Design review of an antibody Fv against a Phenylobacterium MmcQ/YjbR family DNA-binding protein

Target sequence: MVTPDNLRHLALLLPETQEGDDHGKPAFLVGKKIFCTLSEEAAVVRLAAEDQHNLLEDGVIEAIPGYWGRKGWTRVHLPAADEARVKTLPRLAWDGVAPKRIPRP

Starting Fv: VH: EVQLVQSGAEVKKPGSSVKVSCKASGYTFTDYYMHWVRQAPGQGLEWIGEIDPEDGTTKYNQKFKDRATLTVDKSTSTAYMELSSLRSEDTAVYYCARQNKYRALSLDFVWGQGTLVTVSS VL: DIQMTQSPSSVSASVGDRVTITCKASQSIGNFLAWYQQKPGKSPKLLIYKGYDLQSGVPSRFSDSGSGTDFTLTISSLQPEDFATYFCQQLYSDVFTFGGGTKVEIK

The two are predicted to dock like this:
Amino acid sequence: MVTPDNLRHLALLLPETQEGDDHGKPAFLVGKKIFCTLSEEAAVVRLAAEDQHNLLEDGVIEAIPGYWGRKGWTRVHLPAADEARVKTLPRLAWDGVAPKRIPRP
Amino acid sequence: EVQLVQSGAEVKKPGSSVKVSCKASGYTFTDYYMHWVRQAPGQGLEWIGEIDPEDGTTKYNQKFKDRATLTVDKSTSTAYMELSSLRSEDTAVYYCARQNKYRALSLDFVWGQGTLVTVSS
Amino acid sequence: DIQMTQSPSSVSASVGDRVTITCKASQSIGNFLAWYQQKPGKSPKLLIYKGYDLQSGVPSRFSDSGSGTDFTLTISSLQPEDFATYFCQQLYSDVFTFGGGTKVEIK
Repeated sequence: MVTPDNLRHLALLLPETQEGDDHGKPAFLVGKKIFCTLSEEAAVVRLAAEDQHNLLEDGVIEAIPGYWGRKGWTRVHLPAADEARVKTLPRLAWDGVAPKRIPRP
Repeated sequence: EVQLVQSGAEVKKPGSSVKVSCKASGYTFTDYYMHWVRQAPGQGLEWIGEIDPEDGTTKYNQKFKDRATLTVDKSTSTAYMELSSLRSEDTAVYYCARQNKYRALSLDFVWGQGTLVTVSS
Repeated sequence: DIQMTQSPSSVSASVGDRVTITCKASQSIGNFLAWYQQKPGKSPKLLIYKGYDLQSGVPSRFSDSGSGTDFTLTISSLQPEDFATYFCQQLYSDVFTFGGGTKVEIK
């Protein structure tokens, strides 16, 4: 099972990523652009449309309903999610917001 | 200090067009969606549309899509809303409001001061 | 588009009164509804939003309830600064729509 602390660690390894706060939740940013937030049993990531579509899994990885989901915001239920899939999410989300000047590893 | 400063009040005749400006300062213009909302006297708010200043992508309320045009000028950090074929029912205060593109469930909209557009003969 | 029907259109009340305002959505919007307060000559101010996993702070006398299509804003004990117009807004669809507003007036 992937914990919020595991994802926090993975997010902070990404180039120029900083930890901030979003309404009392840990948030991970490049510049001022949030790509991931964490709560006790969930993560919210901003994904490109193709990645979001390919990763949906009822009850586990779901687009936030309505407007926000259509902008790429995706909720992950950490206790239920496959460990390998979840660990890829910070990089996918980061790639969508990081400036092009930052080399991709 | 984040500010959205809108152009001044306008009086227009039916059938004409109006173009309201919204000058942004104190933040990275292209990191925020710009929304336009209007409010007729004594009535509720009505969403007109949004524009992404980075690439000019727009979405419109279907009621306005044939008459409203949202544009931006990135070099001056200014958003524009143009409404054509004006009628008396278009008399309203027009607001711009920015929304953070990179924060889920962003509710920290910043609003312009409003621009009164009066349509009368 | 999702229609938001708000009632009543106005209410006359005294300081200390309990005020209840309702909004109905023409289709389910889950809990993606926000309440705004607007005073004359001012732009709208967000009052309450209890989205999927986020909640906004509010003065304790304001509360909201409902999900799906039926929503209620309650002011438990009206204060002088609460005389204003209140709007609901759905945040579910790409086309944001608002209720018609409820003007809360001093009796």

The site combines a helical patch bearing Tyr67, Trp68, Arg70 and Lys71, the loop leading into it, and strand residues including Asp22, Lys33, Ile34, Arg46 and Trp73. It offers exposed aromatic rings among mostly positive charges. Binder residues carry H: for the heavy chain or L: for the light, target residues have no prefix, and numbering is sequential along each chain.

All structures and binding outcomes here come from computation, and none is measured. Each variant is built on the incumbent, the best design so far, which is initially the starting Fv.

1. Versus the incumbent, the H:D31A variant is predicted to be the weaker binder. H:Asp31 in CDR-H1 forms a salt bridge with Lys33, whereas alanine makes no lasting contact with the target. Losing that charge pair is the likely cost, and the aspartate stays.

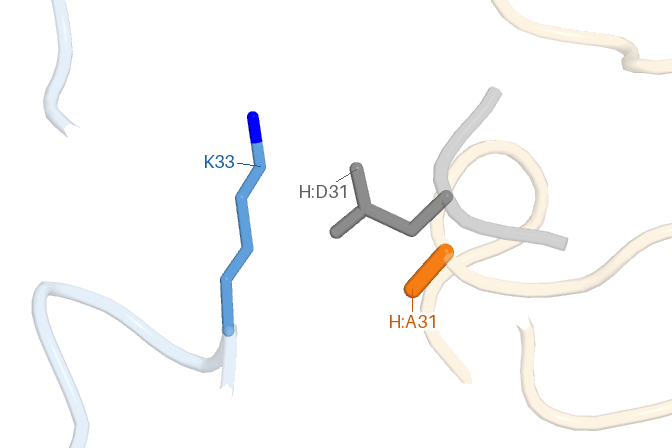
H:D31A beside Lys33, with the old side chain in gray, the new one in orange and target residues in blue. Each close-up shows one of several predicted models, with close polar atoms joined by dashes; the description keeps to bonds found in a majority of the models.

2. With L:Y92R, the modelled hold on the target is essentially unchanged. L:Tyr92 in CDR-L3 lies against Pro65 and Gly66 and shares a backbone hydrogen bond with Tyr67. Arginine gives up Gly66 but keeps Pro65 and the bond. Main-chain bonding needs no particular side chain, which may explain the tolerance. The incumbent stands.

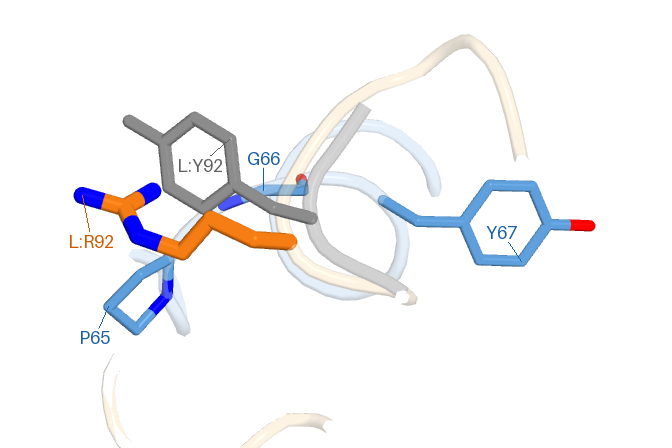
L:Y92R with target residues Pro65, Gly66 and Tyr67.

3. With H:Y33Q and L:D94I applied, predicted binding is greatly reduced. H:Tyr33 in CDR-H1 rests against Lys71, while glutamine only grazes Lys71 and Tyr67. In CDR-L3, isoleucine keeps the packing of L:Asp94 against Arg70 and adds Tyr67, but cannot reproduce the salt bridge to Arg70. Either loss could account for the drop, and neither replacement is kept.

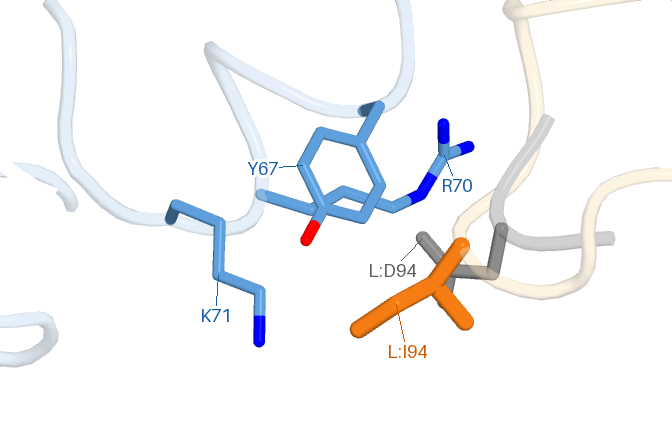
L:D94I near Tyr67, Arg70 and Lys71 of the target.

4. Once H:Y102D and L:Y52T are introduced, the Fv is expected to bind far more loosely. H:Tyr102 in CDR-H3 packs against Lys33, Arg46 and Val97, and its backbone hydrogen-bonds to that of Ile34. Aspartate merely brushes Lys32 and Ile34, forming no salt bridge despite the basic surroundings. In CDR-L2, threonine loses the contact of L:Tyr52 with Arg75, and the neighbouring L:Asp53 salt bridge to Arg75 also goes. The two effects cannot be separated, and the pair is dropped.

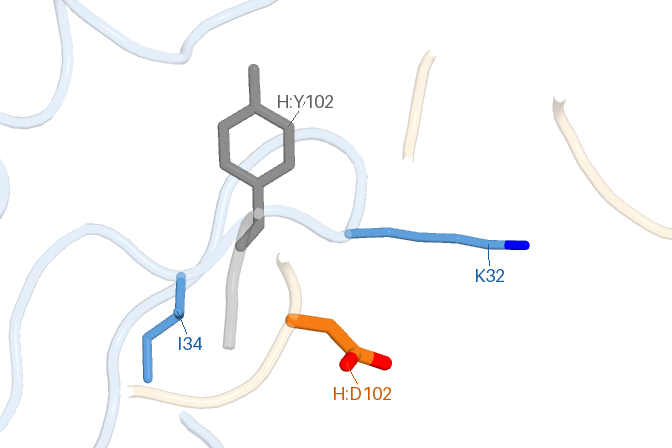
H:Y102D with Lys32 and Ile34, the old binder superimposed on the new pose.

5. In silico, the affinity of the H:Y102Q variant declines relative to the incumbent. Glutamine preserves the Ile34 backbone bond and the Lys33 contact, and adds Lys32, but no longer packs against Arg46 or Val97. New contacts from H:Leu105 to Trp73 and from the L:Leu91 backbone to Trp68 do not compensate. This suggests that the broad tyrosine ring itself contributes, and it is retained.

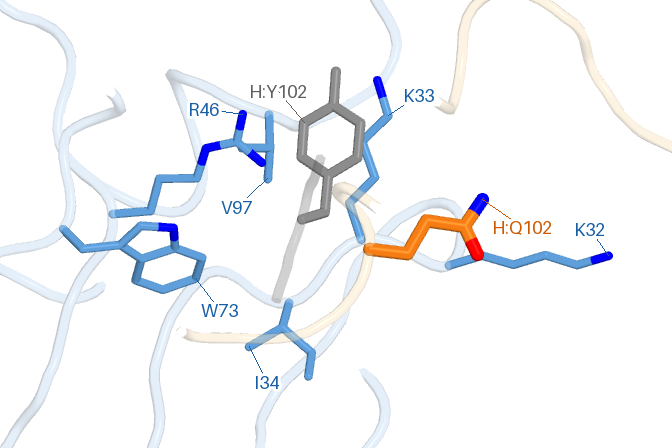
H:Y102Q among Lys32, Lys33, Ile34, Arg46, Trp73 and Val97.

6. For variant H:R103N, computed target affinity is lower than the incumbent's. H:Arg103 in CDR-H3 lies along Asp22 and Ile34 and forms a salt bridge with Asp22. Asparagine makes only glancing contact with these residues, His23 and Trp73. The loop plausibly misses a firm polar link to Asp22, and the replacement is discarded.

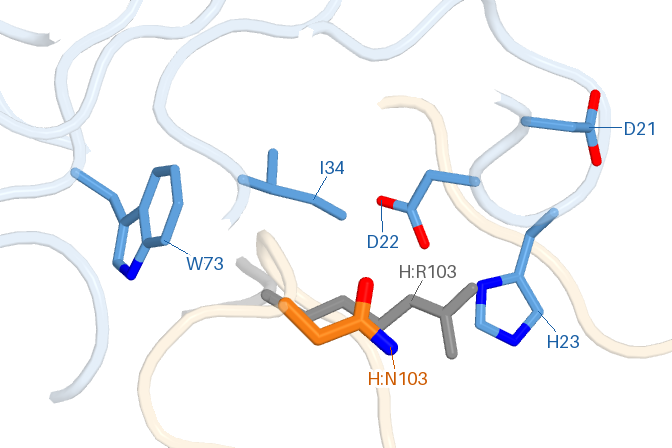
H:R103N with Asp22, His23, Ile34 and Trp73.

7. Against the incumbent, the variant carrying H:L105I and L:D53N is predicted to be an equally good binder. Isoleucine in CDR-H3 keeps the leucine's contact with Trp68 and adds Ile64. In CDR-L2, asparagine loses the aspartate's backbone hydrogen bond to Lys25 and salt bridge to Arg75, and L:Tyr52 also leaves Arg75. Either those contacts matter little or the new packing offsets them. Neither replacement is carried forward.

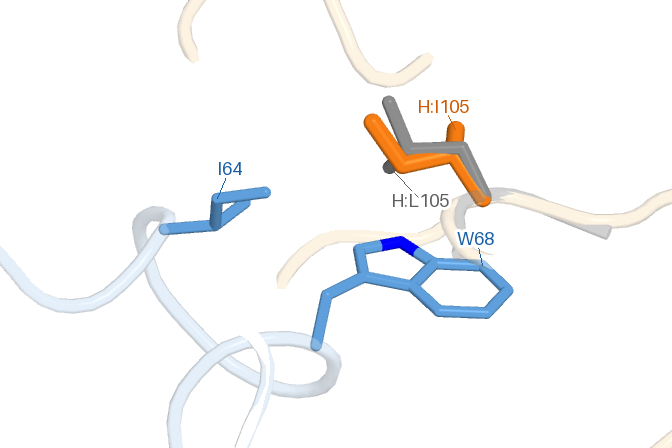
H:L105I beside target residues Ile64 and Trp68.

8. With L:Y49I, the computed grip on the target stays about the same. Framework residue L:Tyr49 only skims Trp68, and isoleucine has no persistent contact. The L:Leu91 backbone gains a hydrogen bond to Trp68, while L:Tyr52 and L:Asp53 both release Arg75. That Arg75 is again lost without a net penalty suggests it is peripheral. The incumbent remains.

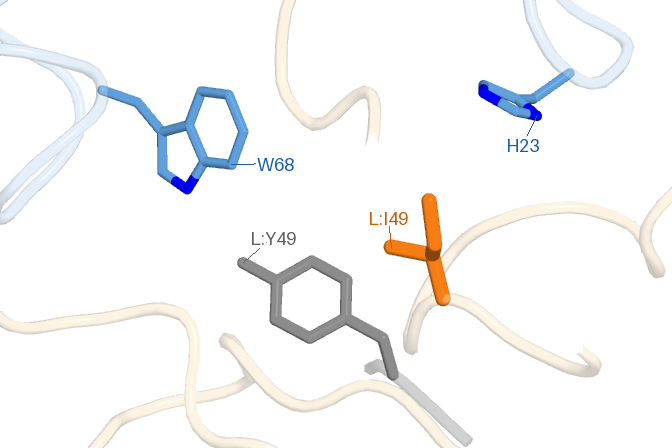
L:Y49I with target residues His23 and Trp68.

9. With H:R103W applied, binding is expected to be reduced. Tryptophan packs against Asp22 and Ile34 as arginine does, and H:Leu105 gains contact with Trp73, but the salt bridge disappears. Bulk alone appears to be a poor substitute for a polar interaction with the Asp22 carboxylate. The variant is set aside.

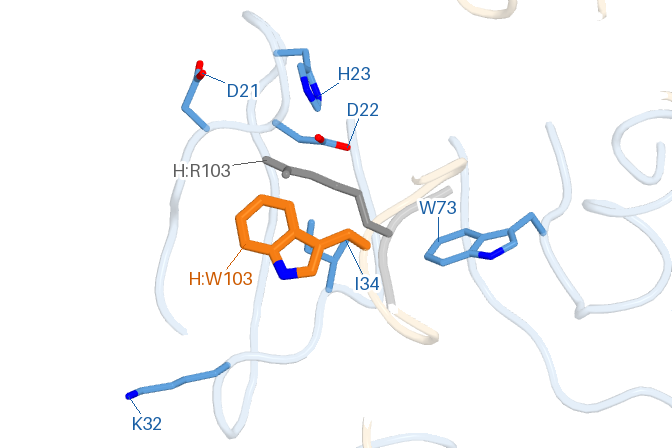
H:R103W among Asp22, His23, Lys32, Ile34 and Trp73.

10. Once H:Q99R and H:K101R are made in CDR-H3, the modelled Fv binds much more loosely. H:Arg99 keeps the glutamine's hydrogen bond and packing with Tyr67 and also reaches Trp68. H:Lys101 has only marginal contact with Arg46 and Trp73, whereas H:Arg101 puts its positive charge close to Arg46. Elsewhere, the L:Leu91 backbone bonds to Trp68 and L:Asp94 loses its packing against Arg70. Repulsion from a basic surface is a reasonable explanation, though neither replacement is isolated. Both are dropped.

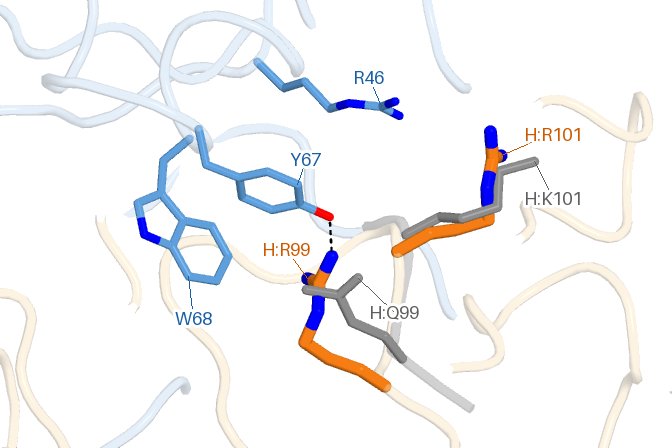
H:Q99R and H:K101R with Arg46, Tyr67 and Trp68.

11. In silico, the affinity of the H:A104P variant improves over the incumbent. H:Ala104 in CDR-H3 sits against Trp73, and proline keeps that contact while adding Ile34. Its ring supplies more nonpolar surface and restricts the backbone, so the gain may come from fuller packing, a better preorganized loop, or both. This variant becomes the incumbent.

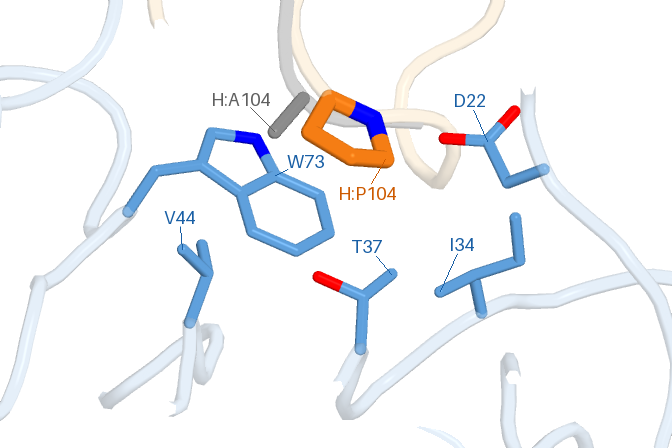
H:A104P with Asp22, Ile34, Thr37, Val44 and Trp73.

12. For the variant combining H:N100Y and L:L54S, predicted affinity is higher than the incumbent's. H:Asn100 in CDR-H3 has no stable partner on the target, but tyrosine lies against Lys32 and hydrogen-bonds to its backbone. H:Arg103 also picks up packing against Ile34. In CDR-L2, L:Leu54 contacts His23 in the incumbent, and serine gives this up. The new Lys32 interaction is the more obvious explanation, but the gain belongs to the pair, and both are carried forward.

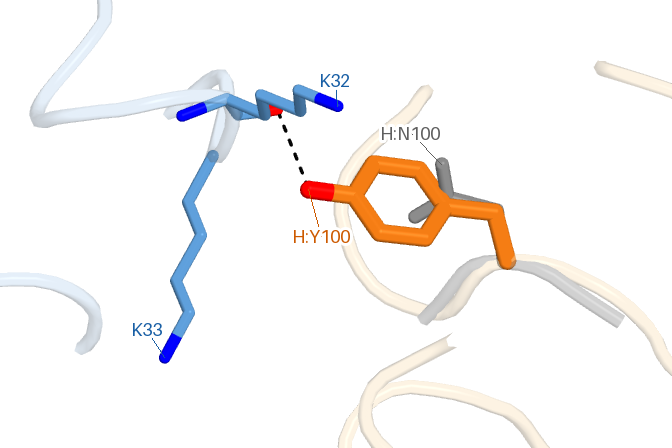
H:N100Y beside target residues Lys32 and Lys33.

13. Versus the incumbent, the variant with H:R103S and L:L91N is expected to bind about equally well. Serine exchanges the arginine's packing, Asp22 salt bridge and His23 hydrogen bond for a hydrogen bond to Asp22. In CDR-L3, asparagine swaps the packing of L:Leu91 against Trp68 for backbone and side-chain hydrogen bonds to it. H:Tyr100 and H:Tyr102 settle against Ile34, although the latter loses its backbone bond there, and H:His35 and H:Gln99 stop packing against Tyr67. Gains and losses may cancel, and the incumbent stands.

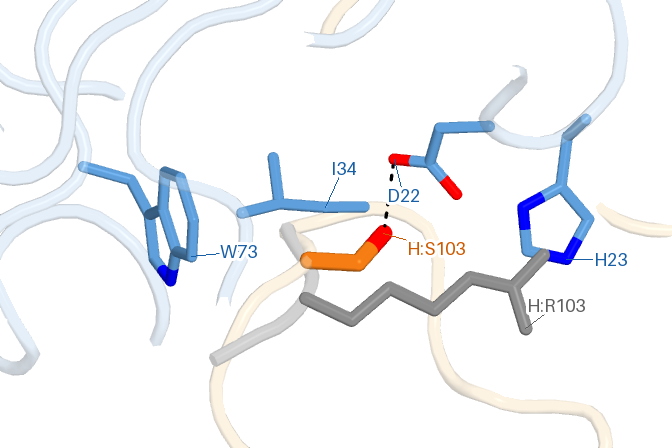
H:R103S with Asp22, His23, Ile34 and Trp73.

14. With H:R103S and L:Q55E, the predicted hold on the target tightens. Serine again replaces the arginine's contacts with a hydrogen bond to Asp22. L:Gln55 in CDR-L2 scarcely meets His23 and glutamate has no consistent partner, so direct contacts do not explain its role. H:Tyr102 gains packing with Ile34, H:Pro104 with Trp68 and H:Leu105 with Lys25, while the links from H:Asp31 to Lys33, H:Tyr33 to Arg46 and H:His35 to Tyr67 lapse. A reseated CDR-H3 or a more negative binder may suit this basic site. Both replacements enter the incumbent.

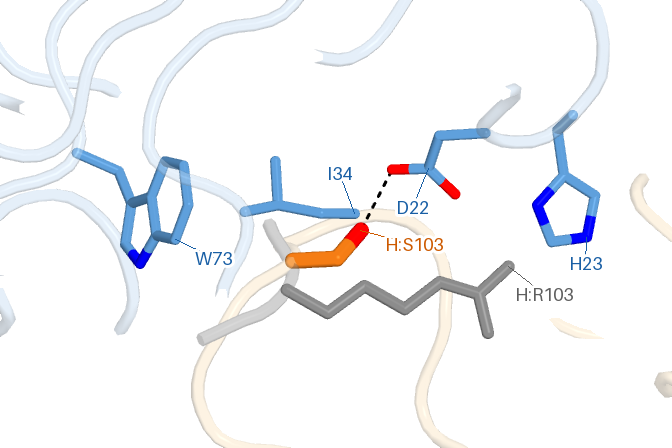
H:R103S shown against Asp22, His23, Ile34 and Trp73.

15. With H:S103H and L:L91N applied, computed binding is reduced. Histidine keeps the Asp22 hydrogen bond and adds packing against Ile34. Asparagine bonds to and rests against Trp68, which leucine only brushes in the incumbent. However, the recently gained packing of H:Tyr102, H:Pro104 and H:Leu105 disappears, even as H:Asp31, H:Tyr33 and H:Gln99 recover earlier contacts. That CDR-H3 packing may be worth more than what replaces it, though either replacement could be responsible. Neither is kept.

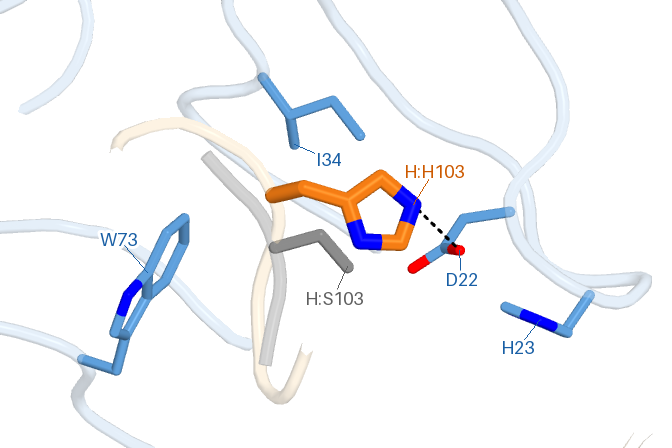
H:S103H with Asp22, His23, Ile34 and Trp73.

16. Once H:H35M and H:Y102I are introduced, the Fv is predicted to bind far more loosely. H:His35 in CDR-H1 has only faint contact with Tyr67, and methionine has none that persists. H:Ile102 retains Ile34 but loses Lys33, Arg46 and Val97. The hydrogen bonds from H:Gln99 to Tyr67 and H:Tyr100 to Lys32 also vanish, as does the H:Leu105 contact with Lys25, while the L:Leu91 backbone gains a bond to Trp68. Loss of the ring fits the other results at position 102, although H:H35M may contribute. The pair is rejected.

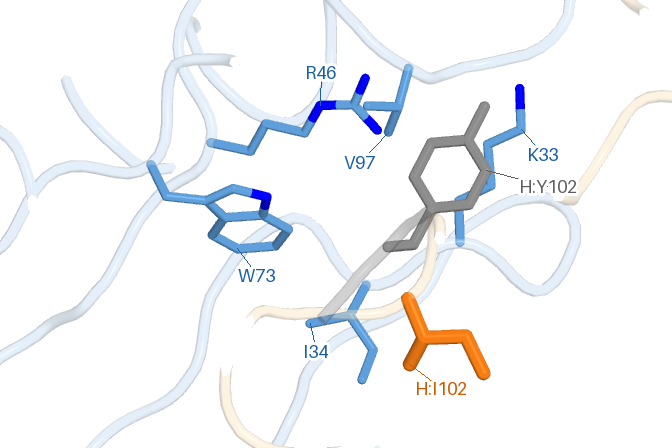
H:Y102I among Lys33, Ile34, Arg46, Trp73 and Val97.

The best design is variant 14, which carries H:N100Y, H:R103S, H:A104P, L:L54S and L:Q55E. It is predicted to bind far better than the starting Fv, and its interface is modelled with confidence.

Final Fv: VH: EVQLVQSGAEVKKPGSSVKVSCKASGYTFTDYYMHWVRQAPGQGLEWIGEIDPEDGTTKYNQKFKDRATLTVDKSTSTAYMELSSLRSEDTAVYYCARQYKYSPLSLDFVWGQGTLVTVSS VL: DIQMTQSPSSVSASVGDRVTITCKASQSIGNFLAWYQQKPGKSPKLLIYKGYDSESGVPSRFSDSGSGTDFTLTISSLQPEDFATYFCQQLYSDVFTFGGGTKVEIK

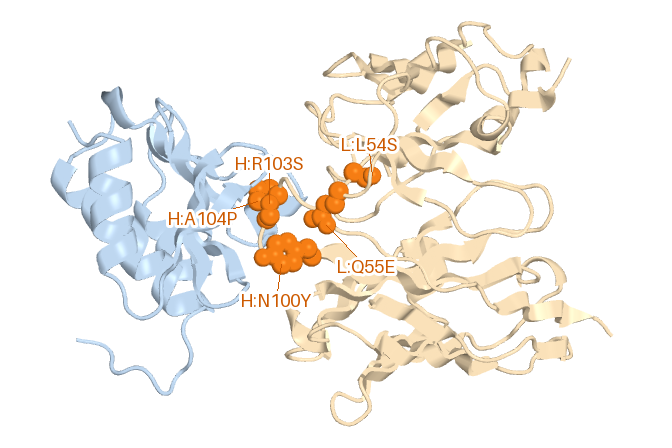
The whole final complex, with the target in pale blue, the binder in pale orange and side chains that differ from the start as orange spheres.

The predictions favor a CDR-H3 fitted closely to the target's strands. Position H:102 appears to need a broad aromatic side chain spanning Lys33, Ile34, Arg46 and Val97, and H:104 does better with proline than alanine against Trp73. Tyrosine at H:100, reaching the Lys32 backbone, and serine at H:103 are also favored, each as part of a pair. A polar link from H:103 to Asp22 seems useful, but it need not be a salt bridge and does not guarantee a gain.

Around the helix, the favored design meets basic residues with acids and covers the exposed rings. H:Glu50 and H:Tyr33 engage Lys71, L:Asp94 pairs with Arg70, H:Gln99 and L:Phe96 meet Tyr67, and L:Phe32 covers Trp68, although none of these is tested alone. L:92 accepts arginine with its backbone bond intact, and the CDR-L2 contacts with Arg75 look dispensable.

The predictions argue against removing the H:Tyr102 ring, placing asparagine or tryptophan at H:103, introducing arginines at H:99 and H:101 together, or giving up both H:Tyr33 and L:Asp94. They also favor keeping H:Asp31, at least where it reaches Lys33.